Mutating a minibinder against a bacterial HpcH/HpaI aldolase domain protein

The target was a bacterial protein containing an HpcH/HpaI aldolase/citrate lyase domain. Its binding site, a mix of polar and hydrophobic residues, spanned several helices and neighboring loops. The binder was a helical protein of 65 residues.

Target sequence: MAAQGLLRARLGRGQALRGLFVGIPSPALIEMAGHAGFDFVVIDNEHGPASLETTEHLLRAAGSVGLAAIVRASGVEQREILRILDLGPAGIQIPQVNTAEQARDLVRFTHFPPEGMRGVAFSTRAAGFGFHGGAEYMQRVDSELQVVAHIETAEALANLDTLLAVDGIDIWFIGPTDLSVSLGYPGQPAHPAVRQAIDDALERIRRAGRIAGLMVTSADDWHTCAQLGARYITFPITMLLGAAMRQLLDKLSTP

Starting binder: STPAEDRRKAEEALAKVAALAESGKNNHKEIQAELMRLTDKQRDAFVPLFFKYIDENAARHKQQQ

Folding the sequences together gives this model.
């Protein structure tokens, strides 16, 4: 609960944050991220194997170390979004938002009436299992929840200005790998055309007064993207761990 | 293929991409398929046209506000 408000406040002050993208459903890795000093984590239900029950335990692990946790869903799907939001994450992240109507649906599914059509229940973890429900809960959640939408297709780029005009989406996240596939450069997020598309999108999000994000794979990229205006920036845990394992093994004297 | 042919194919692809994007439907797979049909030379010709289209689309949106 406090972590949700802290994340929004820090992004509102223009801080570039240090996020960890956790595709491995491990409560221990979440706790380690908190002890290490990451500003937030993203729990992945798009390409990660976690069930909703596992996701709930990951959210408990984040809560135990005061870490804001965003859950990435598989799409603009009302029932999936509701079930994730009732677990009480700091925010939700939605891939493949390509049209203004999809963006408006995302707002409808993430906000309570009258601003949206999110289903109301107070027995959920989000409402403290009945201890923190009611109108105050509904108002607090609508004011604090971070709604993140991906810009990762040529269609989203073509529609970017109409997408950015939709109120109720807090963060626009660029997906470089999916964007590379969409532009016809599959698996080549470093291709000059893809890089130009990323930079142009960051500039347009910044000029619209919106918060941009993306995933980076190095500290240099983090700094470069932050200088271009990105604030919600993630690093994939699997690359971090993989690099550390390879670095150690390279230094050991075996054939 | 020639530079003129590559530019013509890129312009044809842009027209299709623009129509699909402006339809209001989620057509990202169809747009991806159009771009994947281009050769590397044609795609290189397409990209600057697409960024120009994005700029022009932004200007139209501003005027409508």
């Amino acid at each position: 609960m406090a972590a949700q408000g802290l994340l929004r406040a820090r992004l509102g002050r223009g801080q570039a944050l240090r996020g960890l993208f956790v595709g491995i459903p491990s409560p221990a890795l979440i706790e380690m991220a908190g002890h290490a000093g990451f500003d937030f984590v993203v729990i992945d239900n798009e390409h990660g194997p976690a069930s909703l029950e596992t996701t709930e335990h990951l959210l408990r692990a984040a809560g135990s170390v005061g870490l804001a946790a965003i859950v990435r869903a598989s799409g603009v799907e009302q029932r999936e979004i509701l079930r994730i939001l009732d677990l009480g994450p700091a925010g939700i992240q939605i891939p493949q938002v390509n049209t203004a109507e999809q963006a408006r649906d995302l707002v409808r599914f993430t906000h309570f009436p009258p601003e949206g059509m999110r289903g109301v229940a107070f027995s959920t973890r989000a409402a403290g299992f009945g201890f923190h429900g009611g109108a105050e809960y509904m108002q607090r959640v609508d004011s604090e929840l971070q709604v993140v939408a991906h810009i990762e297709t040529a269609e989203a780029l073509a529609n970017l200005d109409t997408l950015l005009a939709v109120d109720g989406i807090d963060i626009w996240f660029i997906g470089p790998t999916d964007l590379s596939v969409s532009l016809g450069y599959p698996g080549q997020p470093a291709h000059p055309a893809v890089r130009q598309a990323i930079d142009d999108a960051l500039e347009r999000i910044r000029r619209a007064g919106r918060i941009a994000g993306l995933m980076v794979t190095s500290a240099d990229d983090w700094h470069t993207c932050a200088q271009l205006g990105a604030r919600y920036i993630t690093f994939p845990i699997t690359m971090l761990l993989g690099a550390a394992m390879r670095q150690l093994l390279d230094k050991l004297s075996t054939p | 293929s020639t530079p003129a042919e590559d530019r013509r194919k890129a312009e044809e692809a842009l027209a299709k991409v623009a129509a699909l994007a402006e339809s209001g439907k989620n057509n990202h797979k169809e747009i991806q398929a159009e771009l994947m049909r281009l050769t590397d030379k044609q795609r290189d010709a397409f990209v600057p046209l697409f960024f120009k289209y994005i700029d022009e689309n932004a200007a139209r949106h501003k005027q409508q506000q």

All structures and outcomes here are model predictions, untested by experiment. Each variant was made from the best design so far, called the reference, and compared with it. Mutations always refer to the binder.

The first variant combined A18L and H61Q. Ala18, in helix 1, made no lasting contact with the target, while His61, in helix 3, rested against the target's Asp161. The variant ranked worse. Neither new side chain engaged the target steadily, so losing the Asp161 contact was a plausible cost, though Leu18 may have contributed.

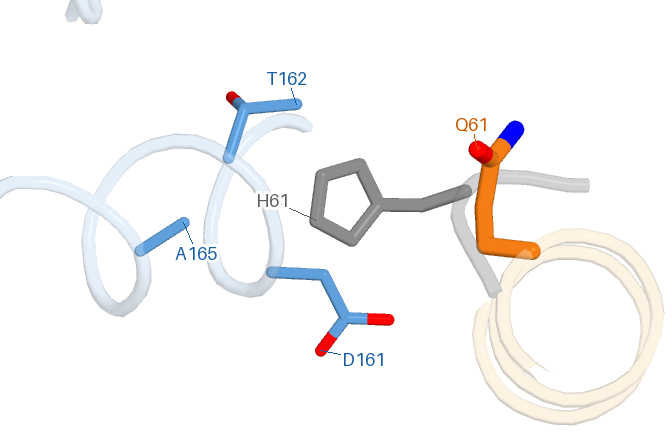
H61Q near the target's Asp161, Thr162 and Ala165, with the old side chain gray, the new one orange and target residues blue. Dashes in these pictures mark polar contacts in a single prediction; the discussion ignores those that don't recur across predictions.

Next came N26R and I31Y. Asn26, in the loop before helix 2, hydrogen-bonded to the target's Asn98 and touched Gln102; Ile31, in helix 2, lay against the target's Glu155. Predicted binding was far weaker, and the binder could not be placed reliably. Either larger side chain may have crowded the interface.

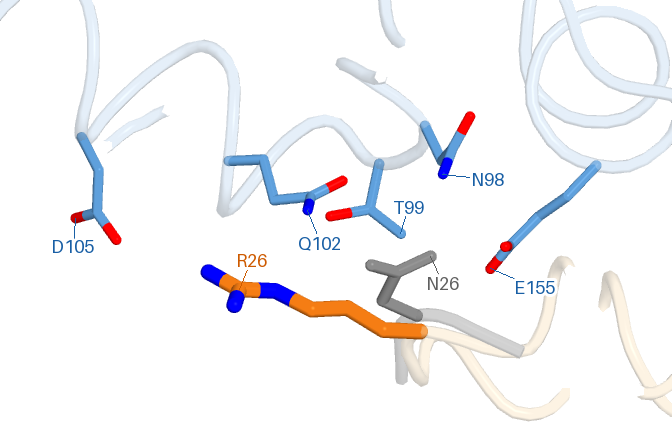
N26R with the target's Asn98, Thr99, Gln102 and Glu155.

R43E was paired with Q65L. Arg43, in helix 3, hydrogen-bonded to the backbone of the target's Gly184 and leaned on Gly184 and Tyr185, whereas the terminal Gln65 had no regular partner. This variant ranked far worse. Glu43 kept only the Tyr185 contact, Leu65 gained none, and the binder's Met36 lost Gly184. Glutamate cannot donate a hydrogen bond to a backbone carbonyl as arginine can, making R43E the likelier cause.

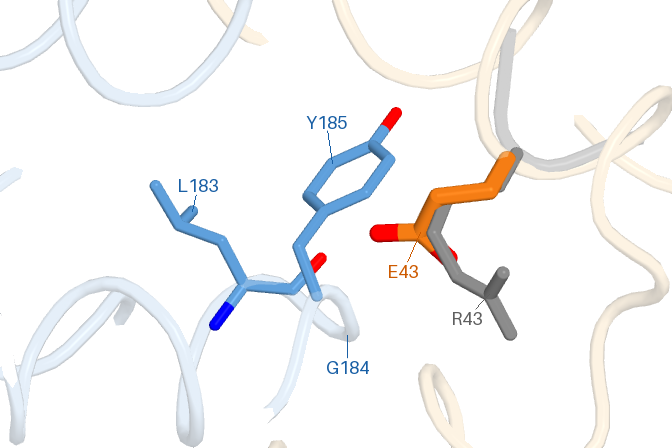
R43E beside the target's Leu183, Gly184 and Tyr185.

E56Q and H61F both lay in helix 3, where Glu56 had no steady contact and His61 touched the target's Asp161. The pair was predicted to bind better and became the reference. Gln56 stayed clear of the target, while Phe61 spread across Asp161, Thr162 and Ala165. A hydrophobic ring probably suited the methyl groups of the latter two, although removing the charge at 56 could also have helped.

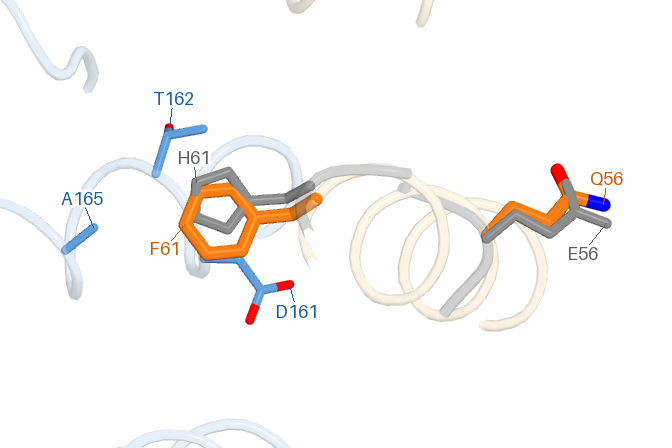
H61F and E56Q, with the target's Asp161, Thr162 and Ala165.

V47L and F50Y altered the middle of helix 3. Val47 sat against the target's Tyr185 and Ala193, and Phe50 against Ala154, Leu157 and Ala158. The result ranked worse. Leu47 kept the same partners; Tyr50 hydrogen-bonded to the Ala154 backbone but lost Leu157. The new bond may have been poor compensation for disturbed hydrophobic packing, though the leucine's share was unknown.

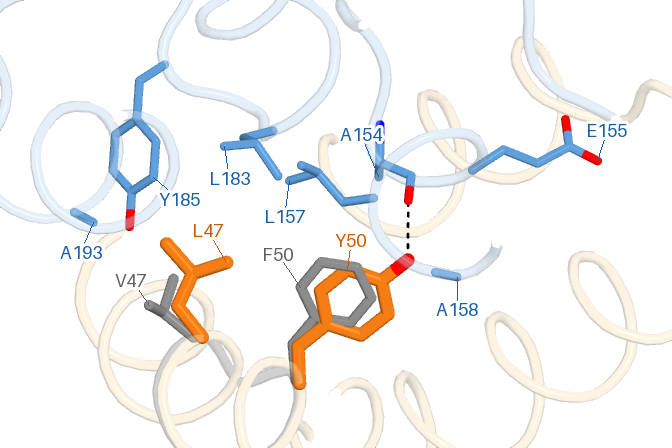
F50Y and V47L among the target's Ala154, Leu157, Ala158, Tyr185 and Ala193.

D55E lengthened a helix 3 aspartate that formed a salt bridge with the target's Arg204. It was predicted to be tolerated, with no real gain, and the reference stood. Glu55 only grazed Arg204, suggesting that the precise geometry of this charge pair mattered little.

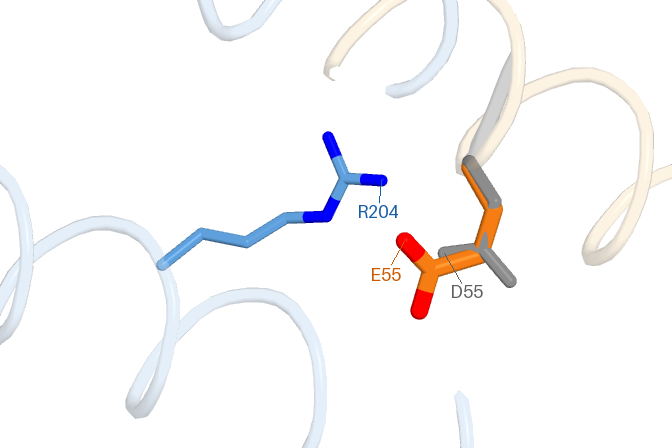
D55E next to the target's Arg204.

F50M replaced the ring lying on the target's Ala154, Leu157 and Ala158 with a flexible chain. Predicted binding weakened sharply. Met50 reached only Leu157, and the losses spread: the binder's Met36 left Pro186, Phe51 left Gln196, and Asn57 lost its hydrogen bond to the Ala158 backbone. The broad, rigid ring apparently helped seat the whole binder.

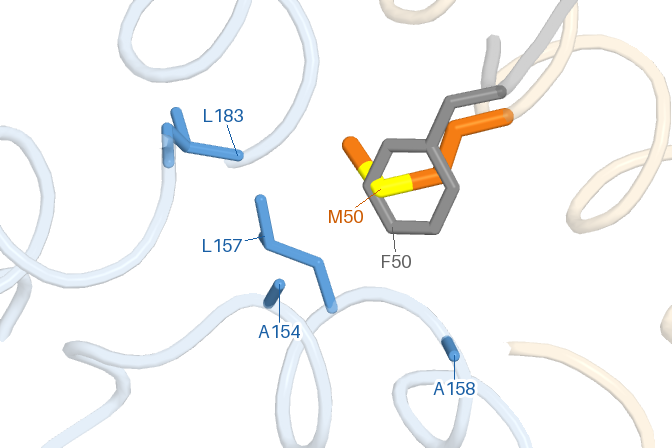
F50M with the target's Ala154, Leu157, Ala158 and Leu183.

I31A shortened the helix 2 side chain that lay against the target's Glu155. It ranked worse. Ala31 no longer held any contact with the target, so isoleucine had probably been useful for covering the nonpolar stem of that glutamate.

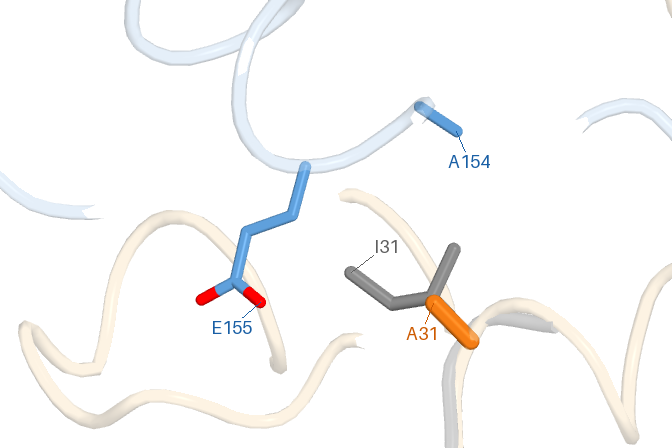
I31A facing the target's Ala154 and Glu155.

H28K changed a helix 2 residue that hydrogen-bonded to the target's Gln96, touched Thr153 and made a backbone hydrogen bond to Glu155. The mutation was predicted to be very damaging. Lys28 preserved these interactions, but the binder's Gln32 lost Ser182 and Met36 lost Pro186. The long, charged side chain may have shifted helix 2.

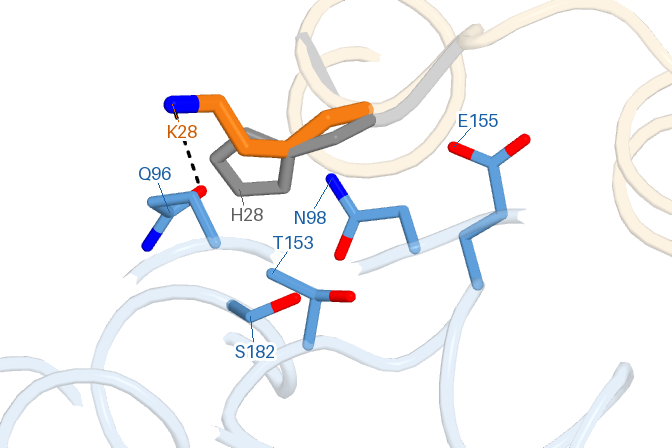
H28K among the target's Gln96, Asn98, Thr153 and Glu155.

N27H and H28F were tried together. Asn27, in the loop, and His28 both bonded to the target's Glu155 through their backbones, and His28 also engaged Gln96 and Thr153. The variant was predicted to bind worse. The backbone bonds survived, and Phe28 touched Gln96 and Thr153, but its ring could not hydrogen-bond to Gln96. That loss was a plausible reason, though His27 was not tested separately.

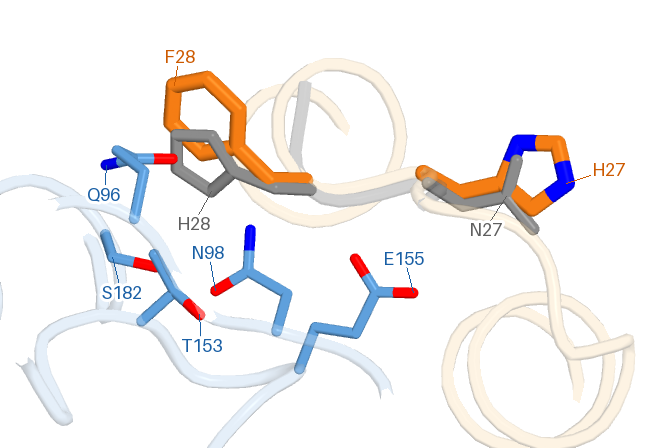
H28F and N27H, with the target's Gln96, Thr153 and Glu155.

L35F and F51Y enlarged Leu35, in helix 2 against the target's Leu183, and Phe51, in helix 3 against Gln196 and Ala197. The combination ranked far worse. Both kept their partners, Phe35 added Ala154, and Tyr51 hydrogen-bonded to the Ala193 backbone, while the binder's Asp44 lost a hydrogen bond to Tyr185. These contacts did not readily explain so large a drop.

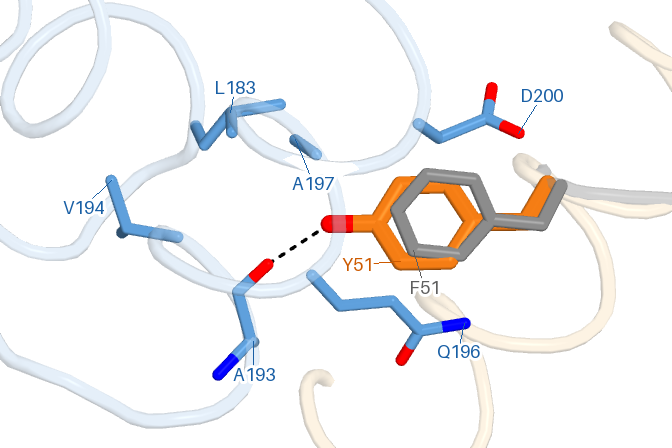
F51Y near the target's Ala193, Gln196, Ala197 and Asp200.

N57Y put a ring in helix 3 where asparagine had hydrogen-bonded to the backbone of the target's Ala158. Predicted binding was stronger, and this became the reference. Tyr57 lay across Ala158 and Asn159 and hydrogen-bonded to Asn159. The binder's Ala21 gained a backbone hydrogen bond to Asn159 and Ala58 met Asp161, although Ile54 lost Arg204. Tyrosine probably helped by covering more surface while still offering a polar group.

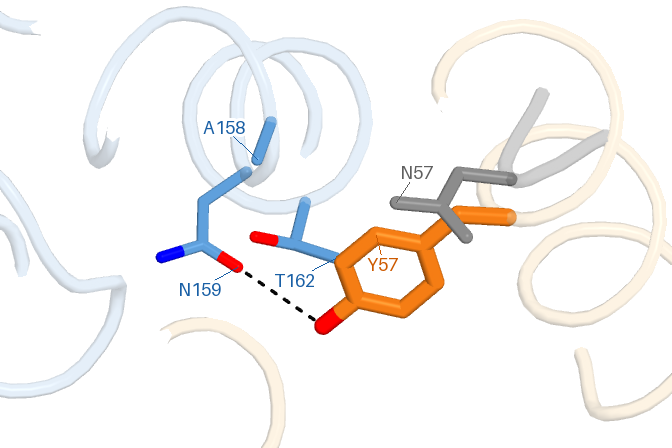
N57Y beside the target's Ala158, Asn159 and Thr162.

N26L came with K62E. Asn26 hydrogen-bonded to the target's Asn98 and touched Gln102, and Lys62, late in helix 3, formed a salt bridge with the target's Asp161 in this reference. The variant ranked far worse, with no trustworthy bound arrangement. Leucine could not make asparagine's hydrogen bond, and glutamate might have repelled Asp161; either could have been responsible.

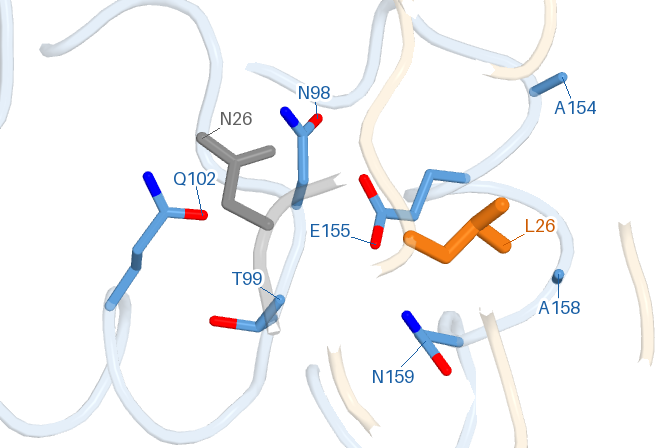
N26L, laid onto the reference's pose, with the target's Asn98, Thr99 and Gln102.

H28M and A58T changed the histidine engaging the target's Gln96, Thr153 and Glu155 and the helix 3 alanine touching Asp161. Predicted binding fell steeply, and the binder's position became uncertain. Methionine is a poor hydrogen-bonding partner for Gln96, but branched threonine might also have fitted badly in the helix against Asp161.

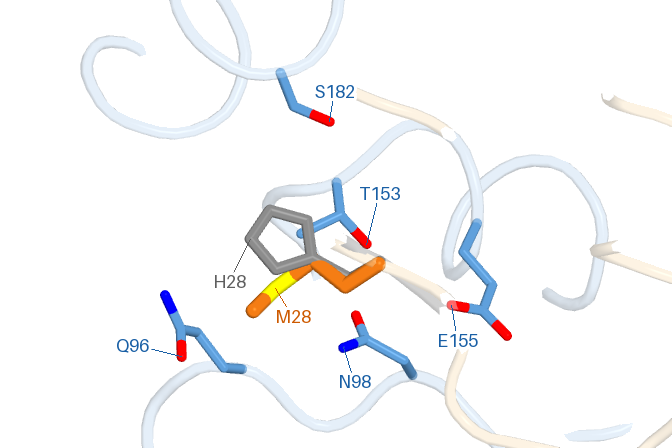
H28M amid the target's Gln96, Asn98, Thr153 and Glu155.

R43Y substituted a ring for the arginine that lay along the target's Gly184 and Tyr185 and bonded to the Gly184 backbone. On its own it ranked far worse, leaving no dependable model of the complex. Like glutamate, tyrosine presumably could not reproduce arginine's flexible reach and hydrogen bonding at this loop.

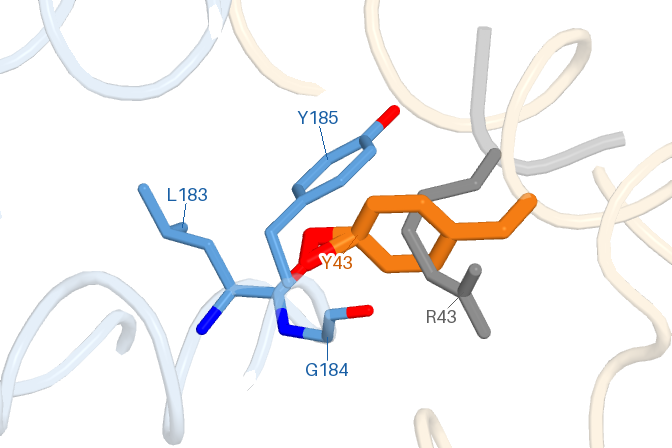
R43Y with the target's Leu183, Gly184 and Tyr185.

D44E and V47M lengthened neighboring side chains in helix 3. Asp44 hydrogen-bonded to the target's Tyr185, and Val47 touched Tyr185 and Ala193. The pair was predicted to be advantageous and was carried forward. Glu44 merely brushed Tyr185, while Met47 kept valine's partners and added Leu183, which leucine had not reached. The unbranched chain may have filled this hydrophobic patch better, though its effect was not separated from that of D44E.

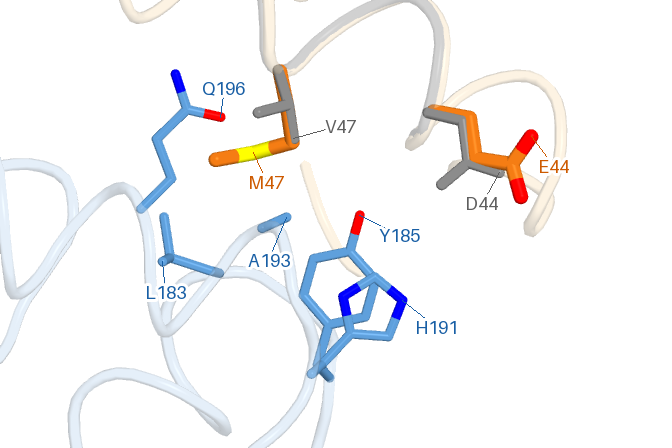
V47M and D44E near the target's Leu183, Tyr185 and Ala193.

F50W enlarged the ring resting on the target's Ala154, Leu157 and Ala158. It ranked worse. Trp50 kept Ala154 and Leu157 but exchanged Ala158 for Leu183, while the binder's Ile54 picked up Ala158. Every replacement at 50 had lost part of phenylalanine's footprint, suggesting that shape mattered as well as hydrophobicity.

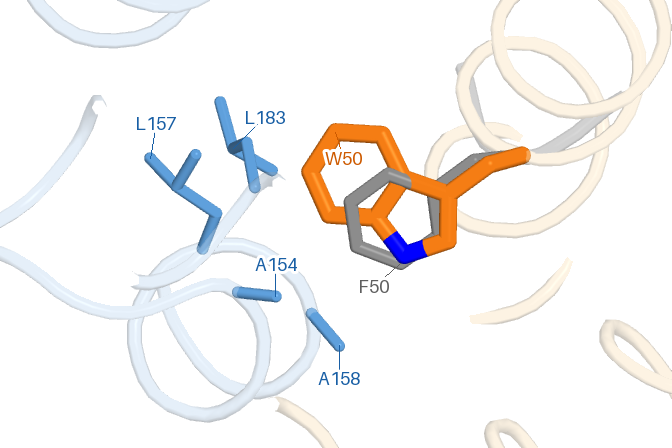
F50W against the target's Ala154, Leu157, Ala158 and Leu183.

H28N and Q32S shortened side chains in helix 2. His28 bonded to the target's Gln96 and Glu155 and now touched Asn98 as well as Thr153; Gln32 lay on the target's Val181 and Ser182. Predicted binding was essentially unchanged, and the reference was kept. Asn28 retained both hydrogen bonds and Thr153, while Ser32 scarcely reached Ser182. The binder's Arg43 gained a hydrogen bond to the Leu183 backbone, and Met36 lost Pro186. Compact, neutral asparagine apparently could stand in for histidine, at least alongside Ser32.

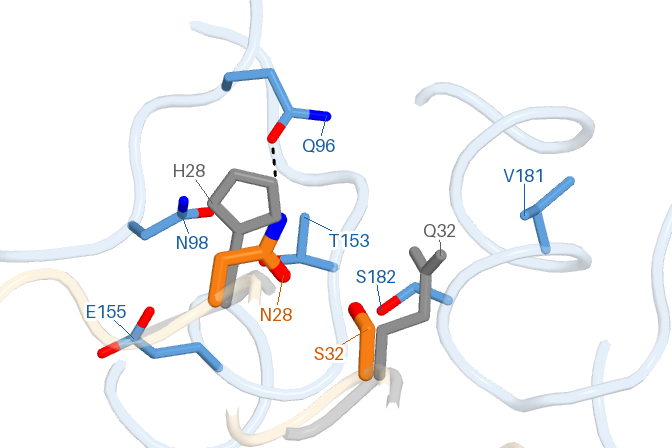
H28N and Q32S, with the target's Gln96, Thr153, Glu155, Val181 and Ser182.

The best design overall carried D44E, V47M, E56Q, N57Y and H61F, all in helix 3. It ranked far better than the starting binder, and its interface was predicted with confidence.

Final binder: STPAEDRRKAEEALAKVAALAESGKNNHKEIQAELMRLTDKQREAFMPLFFKYIDQYAARFKQQQ

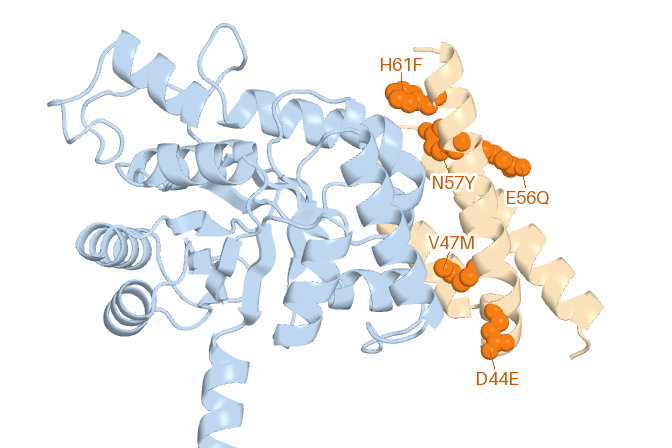
The final complex, with the target pale blue, the binder pale orange and side chains differing from the start as orange spheres.

Against this target, the predictions favored a hydrophobic face on the binder's helix 3. Phe50 suited the target's Ala154, Leu157 and Ala158 better than any alternative tried, and Tyr57 combined packing with a hydrogen bond to Asn159. Methionine at 47, over the target's Leu183, Tyr185 and Ala193, and phenylalanine at 61, over Asp161, Thr162 and Ala165, were also favored, although each arrived with a second mutation. Elsewhere, the models preferred isoleucine to alanine at 31, against the target's Glu155.

The favored polar anchors were Arg43 at the target's Gly184 backbone and a compact hydrogen-bonding residue, histidine or asparagine, at 28 for the target's Gln96. The binder's Asn26, Leu35 and Phe51 seemed worth keeping, on the weaker evidence of paired mutations, while positions 32 and 55 allowed some latitude. The predictions argued against lysine at 28, against trading the polar anchors for hydrophobic side chains, and against adding bulk or hydroxyls to already packed positions merely to gain a contact.